Student: The target is an HTH deoR-type domain-containing protein from Marinomonas.

Target sequence: MSKEVKMTQRRQKILLLLELNEQVSSRELSHRLHVSYDIIINDMIYLEKAGLLRRIEGGAIVLEEGSEVDDK

Starting binder: NPDEGSPEARRIIRRLGERLADKMQNDPGFSARDSYNFQRSIKALAVSLGISRAALKRIMLESSKAFLESPVGAEATAAELRELLNNQ

The predicted pose of the binder on its target:
């Protein structure tokens, strides 16, 4: 089973907040979700590899509409 | 605010937000890609229903509040900790 398709509720919360705000701060997520900054960074790396967000300095931003998501 | 859409339109979005939160919390087969696709579908529907981005955000945060505020997902799993060690 691929790591890119595994999902925890924490990563679901990150995606939910990202799509609603269009941008998220890793520091803010760490505080809001009560997990270490390093875990949030690892979540961001995971979600970027899955093609579900774009990492930027200090956080992440939504993909542009029409961006292809790897479904394989 | 004229950008809030009709009461019926807002109820439709609220129900979809509640369903999304339920799937995120309770459906082990609901993948990251499913979450992405579902949210993008809700956004597109909100546009077609005349609901502004600000109104959509408010409705979705309200309908998913219990999930977002829950302690679920606050702890790292063994697999995640292993990934952190491998990234050092």
């Amino acid at each position: 089973m691929s790591k890119e398709v595994k999902m925890t509720q924490r990563r679901q919360k990150i995606l939910l907040l990202l799509e609603l705000n269009e941008q998220v701060s890793s520091r803010e997520l760490s505080h809001r979700l009560h997990v270490s900054y390093d875990i949030i960074i690892n979540d961001m790396i995971y979600l970027e590899k899955a093609g579900l967000l774009r990492r930027i300095e200090g956080g992440a931003i939504v993909l542009e509409e029409g961006s292809e998501v790897d479904d394989k | 605010n004229p950008d809030e859409g009709s009461p019926e339109a807002r109820r439709i979005i609220r129900r979809l937000g509640e369903r999304l939160a339920d799937k995120m919390q309770n459906d082990p087969g609901f993948s990251a890609r499913d979450s992405y696709n579902f949210q993008r579908s809700i956004k597109a529907l909100a546009v077609s229903l005349g609901i502004s981005r600000a109104a959509l955000k408010r409705i979705m945060l309200e309908s998913s509040k219990a999930f977002l505020e829950s302690p679920v997902g606050a702890e790292a799993t063994a697999a995640e900790l292993r990934e952190l060690l491998n990234n050092q």

Tutor: All structures and shifts in binding here are computed, not measured.

Student: What does P71W do to binding strength?

Tutor: Predicted binding falls sharply. The binder's loop residue Pro71 only grazes target Lys13. Tryptophan lies against target Arg10 and Lys13, but the binder shifts position, suggesting that the bulky ring disturbs the fit. Proline stays.

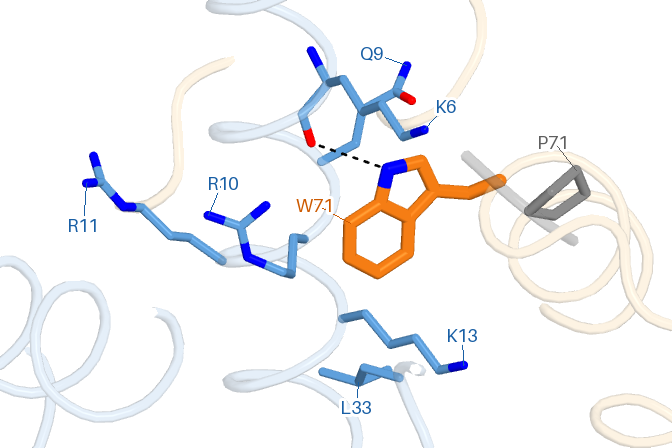
P71W near target Arg10 and Lys13, with the old side chain gray, the new one orange and target residues blue. In every panel, a dashed line is a polar contact in that particular model; the text counts only contacts that most of the models share.

Student: Up, down, or flat: binding after Y36S?

Tutor: Far down, by prediction. Tyr36, in the binder's second helix, rests against target Leu52 and Leu63. Serine is probably too small and polar to cover them, and no reliable binding pose emerges.

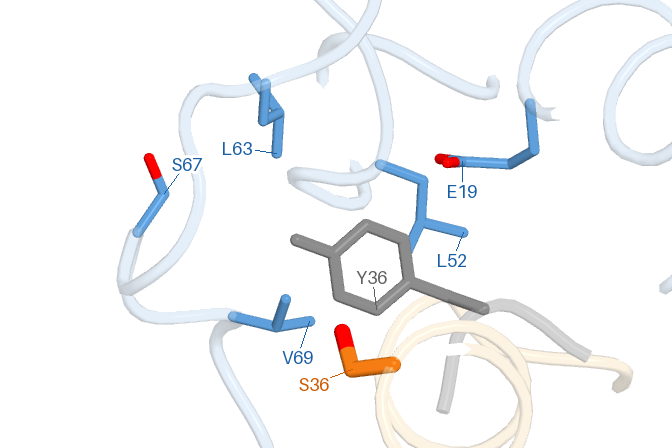
Y36S overlaid on the earlier pose, near target Leu52 and Leu63.

Student: Would R33K with K57V make a stronger or weaker candidate?

Tutor: Much weaker, the prediction says. Binder Arg33 brushes target Leu52, while Lys57, in the binder's third helix, hydrogen-bonds to target Asn21. Valine's side chain cannot make that bond, but the variant's placement is uncertain and either change could be responsible.

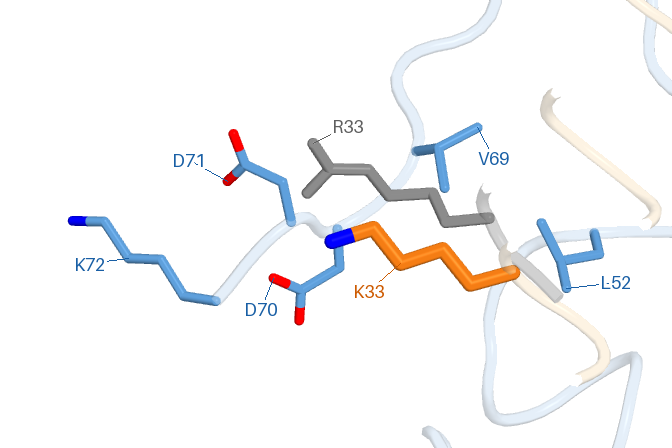
R33K overlaid on the earlier pose, near target Leu52 and Asp71.

Student: Does Q25Y make the binder less effective?

Tutor: No, it is predicted to be more effective, and it becomes the working design. Both residues at this first-helix position make a backbone hydrogen bond with target Gln9, so the local contacts don't explain the gain. Elsewhere, binder Arg40 gains a salt bridge to target Glu65, which may help.

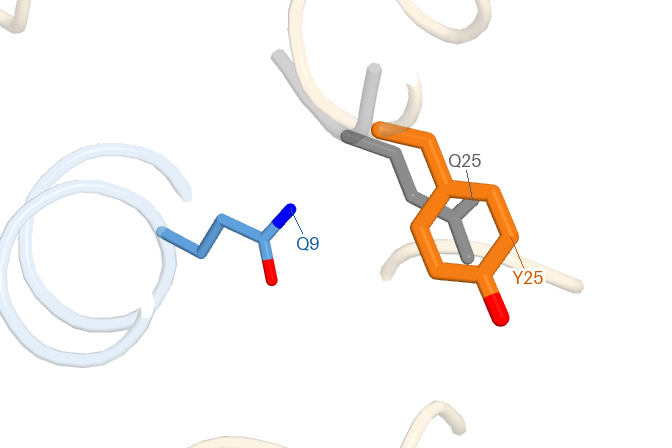
Q25Y beside target Gln9.

Student: How does S64E affect binding?

Tutor: Modelled binding drops steeply. Ser64, in the binder's third helix, just reaches target Leu16. Glutamate leaves no dependable pose, perhaps because it pushes a larger, charged group toward that hydrophobic side chain.

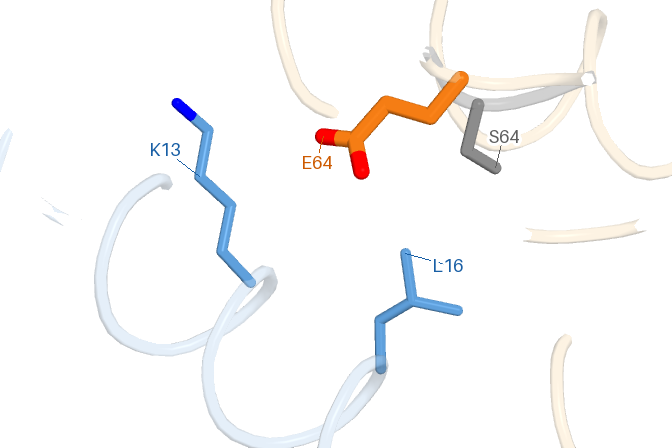
S64E near target Lys13 and Leu16.

Student: Is binding up, down, or flat after F30N with R53K?

Tutor: Well down, as computed. The binder's loop residue Phe30 makes a backbone hydrogen bond with target Gln12, and its Arg53 lies against target Glu22 in a salt bridge. The variant cannot be placed with confidence. Losing the ring might loosen the loop, or lysine might pair less well, but the effects aren't separated.

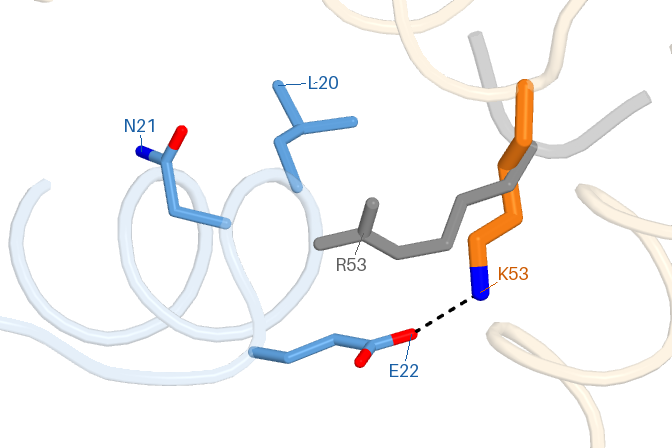
R53K near target Leu20, Asn21 and Glu22.

Student: Is A32V with V47R a stronger or weaker candidate?

Tutor: Stronger, by prediction, and both second-helix changes join the working design. Ala32 only skims the target, whereas Val32 sits against target Thr8 and Leu15, plausibly filling space. Val47 has no consistent contact, while Arg47 just reaches target Glu65. Meanwhile, binder Arg40 loses its bridge to that glutamate, and binder Arg33 its packing against target Leu52. Neither change can take sole credit.

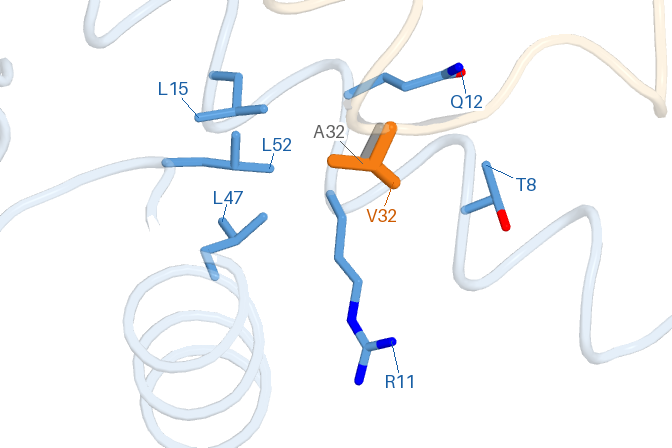
A32V near target Thr8, Leu15 and Leu52.

Student: Does L84S leave the binder less effective?

Tutor: No, it is expected to bind about equally well. In the working design, Leu84 of the fourth helix has no lasting target contact, and serine merely grazes target Asn42, so little seems at stake. Leucine stays.

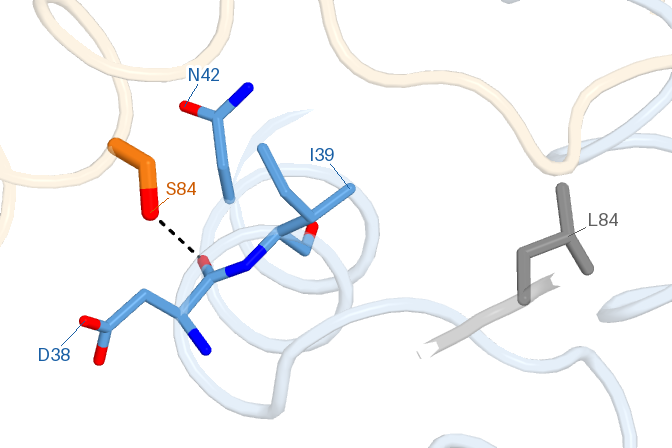
L84S near target Asp38 and Asn42, with the old binder overlaid on the new pose.

Student: What is the impact of S64F?

Tutor: Predicted binding decreases. Phenylalanine presses against target Leu16, which serine hardly reaches, and binder Val32 adds contacts with target Arg11 and Leu52. More contact need not mean a better fit: together with S64E, this suggests the position suits a small residue.

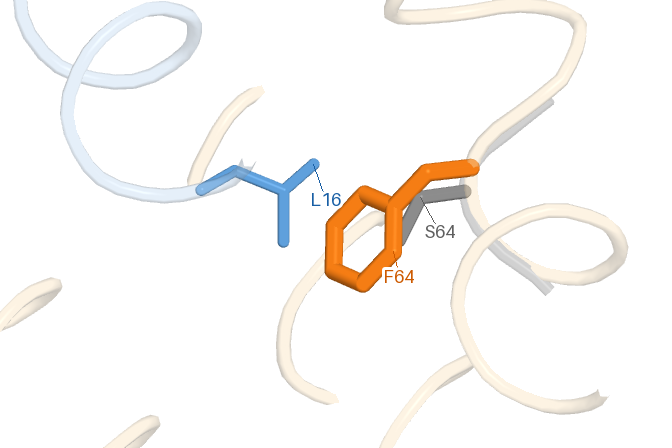
S64F beside target Leu16.

Student: Up, down, or flat after Y25Q with S63T?

Tutor: About flat, as modelled, so the working design stands. Gln25 keeps the backbone bond with target Gln9, and neither serine nor threonine at binder position 63 steadily engages the target. Tyrosine therefore looks dispensable in this setting, though the second change could mask its loss.

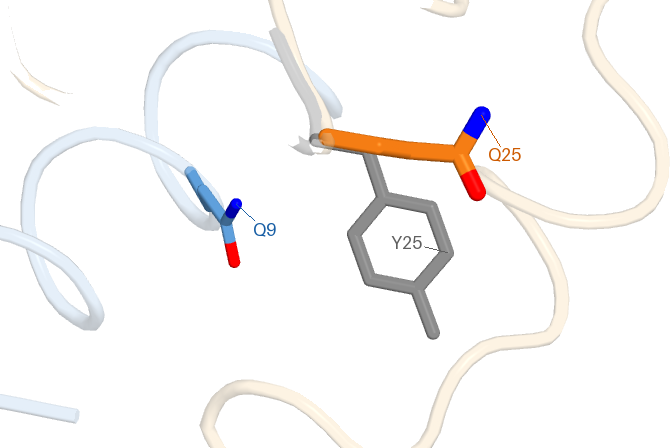
Y25Q beside target Gln9.

Student: Would R33L be stronger or weaker?

Tutor: Far weaker, by prediction. In the working design, Arg33 reaches from the second helix to hydrogen-bond with the backbone of target Ala50. Leucine's side chain has no donor for that bond, which may be why no convincing pose appears.

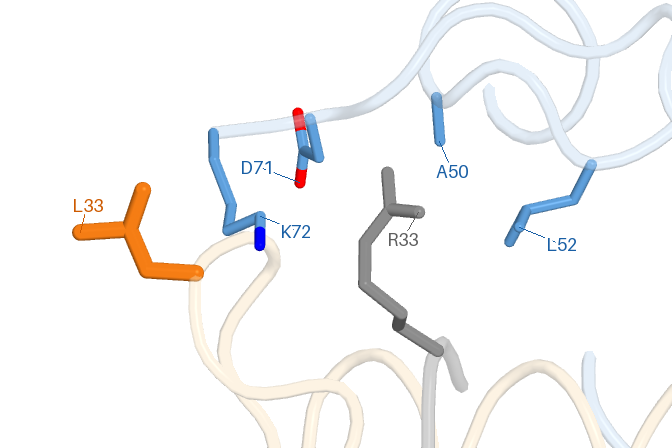
R33L overlaid on the earlier pose, near target Ala50 and Leu52.

Student: Does M24D render the binder less effective?

Tutor: Yes, much less, as computed. Met24, in the binder's first helix, leans on target Gln12 and makes a backbone hydrogen bond with target Gln9. Short, charged aspartate probably cannot replace that packing, and the pose becomes uncertain.

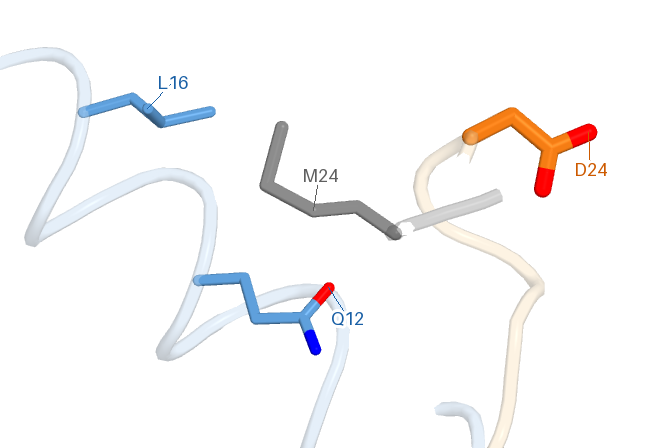
M24D near target Gln12 and Leu16.

Student: What do V72Y and E80D together do to binding?

Tutor: Predicted binding is essentially unaffected. The binder's loop residue Val72 brushes target Lys6 and Lys13, whereas tyrosine rests on target Met1. In the binder's fourth helix, Asp80 forms a salt bridge to target Arg10, where the working design's Glu80 has no stable contact. These additions may be too exposed to matter, and neither is kept.

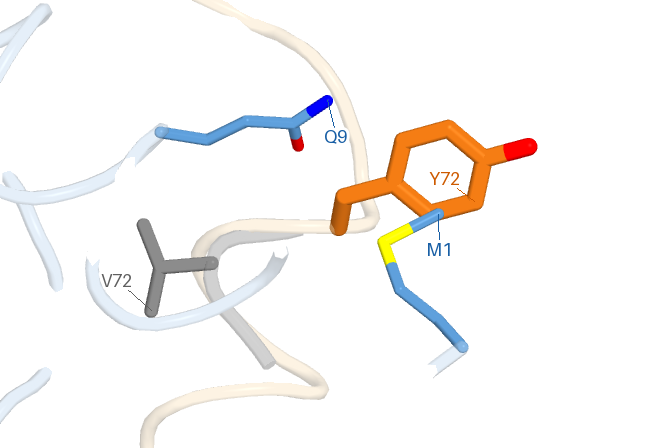
V72Y near target Met1 and Gln9, with the old binder overlaid on the new pose.

Student: Up, down, or flat with R33M and E75D?

Tutor: Sharply down in the prediction, with no trustworthy pose. Methionine cannot reproduce arginine's bond to the backbone of target Ala50, while the binder's loop residue Glu75 only skims target Arg10. R33L makes losing arginine the likelier cause, although E75D may contribute.

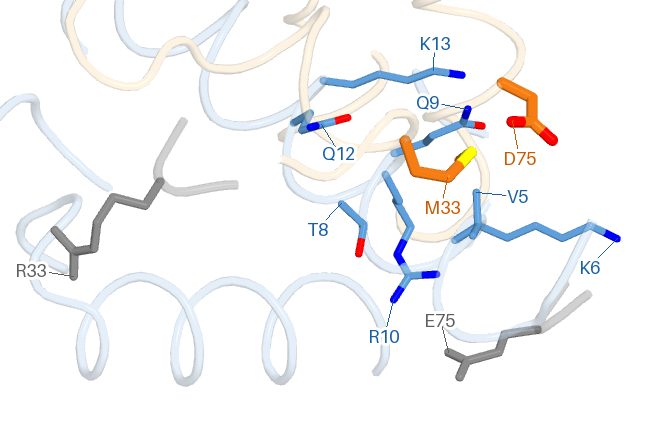
R33M and E75D overlaid on the earlier pose, with target Lys6, Gln9 and Arg10.

Student: Would R47G with K57E be a stronger or weaker candidate?

Tutor: Weaker, as modelled. Glycine gives up the light touch on target Glu65 and may destabilize the helix. Glu57 loses lysine's hydrogen bond to target Asn21, only grazing it and neighboring Leu20. Binder Gln39 also stops packing against target Glu19. Either change could account for the decline.

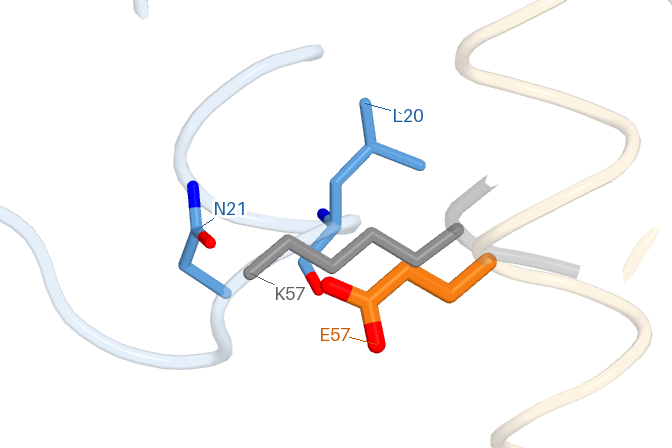
K57E near target Leu20 and Asn21.

Student: Does L68Q make the binder less effective?

Tutor: Yes, predicted binding is far poorer. Leu68, in the binder's third helix, nestles against target Lys13, Leu16 and Leu17. Polar glutamine holds none of these contacts, the binder shifts, and its Phe67 comes away from target Gln9 and Gln12. Leucine seems to be a hydrophobic anchor.

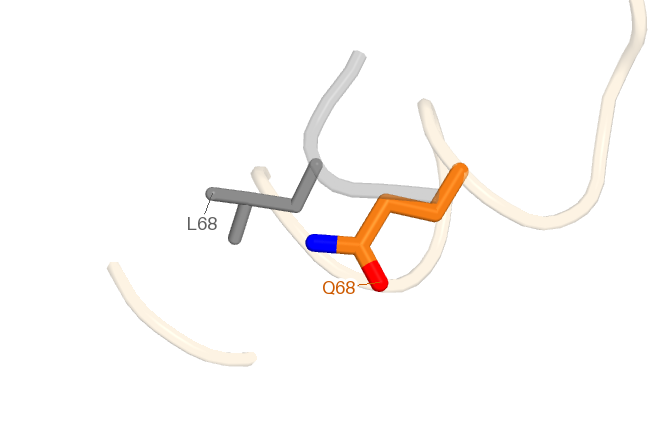
L68Q, with the old binder overlaid on the new pose and no target residue close enough to draw.

Student: Which design is best overall?

Tutor: The one carrying Q25Y, A32V and V47R, which is predicted to bind far better than the start, with a confidently modelled interface.

Its sequence: NPDEGSPEARRIIRRLGERLADKMYNDPGFSVRDSYNFQRSIKALARSLGISRAALKRIMLESSKAFLESPVGAEATAAELRELLNNQ

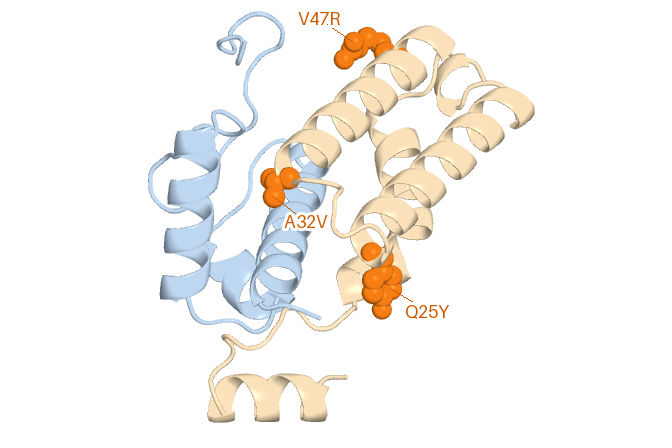
The final complex, with the target pale blue, the binder pale orange and the side chains from Q25Y, A32V and V47R as orange spheres.

Student: What does this target want from a binder?

Tutor: The predictions favor hydrophobic cover for the target's leucines: binder Leu68 on Leu16 and Leu17, Tyr36 on Leu52, and Val32 on Leu15. Binder Met60 and Leu61 cover target Leu20, though neither is varied here, and the binder's large nonpolar Met24 and Phe67 lie against target Gln12.

Around that core, they favor long, positively charged side chains: binder Arg33 to the backbone of target Ala50, Arg40 and Lys43 to target Glu19, Arg53 to target Glu22, and Lys57 to target Asn21. Of these, only Arg33 is changed on its own.

They favor keeping binder Ser64 small and Pro71 in place, and avoiding polar replacements for its Met24, Tyr36 and Leu68 or nonpolar ones for its Arg33. Extra contacts from binder positions 72, 80 and 84 bring no clear predicted gain.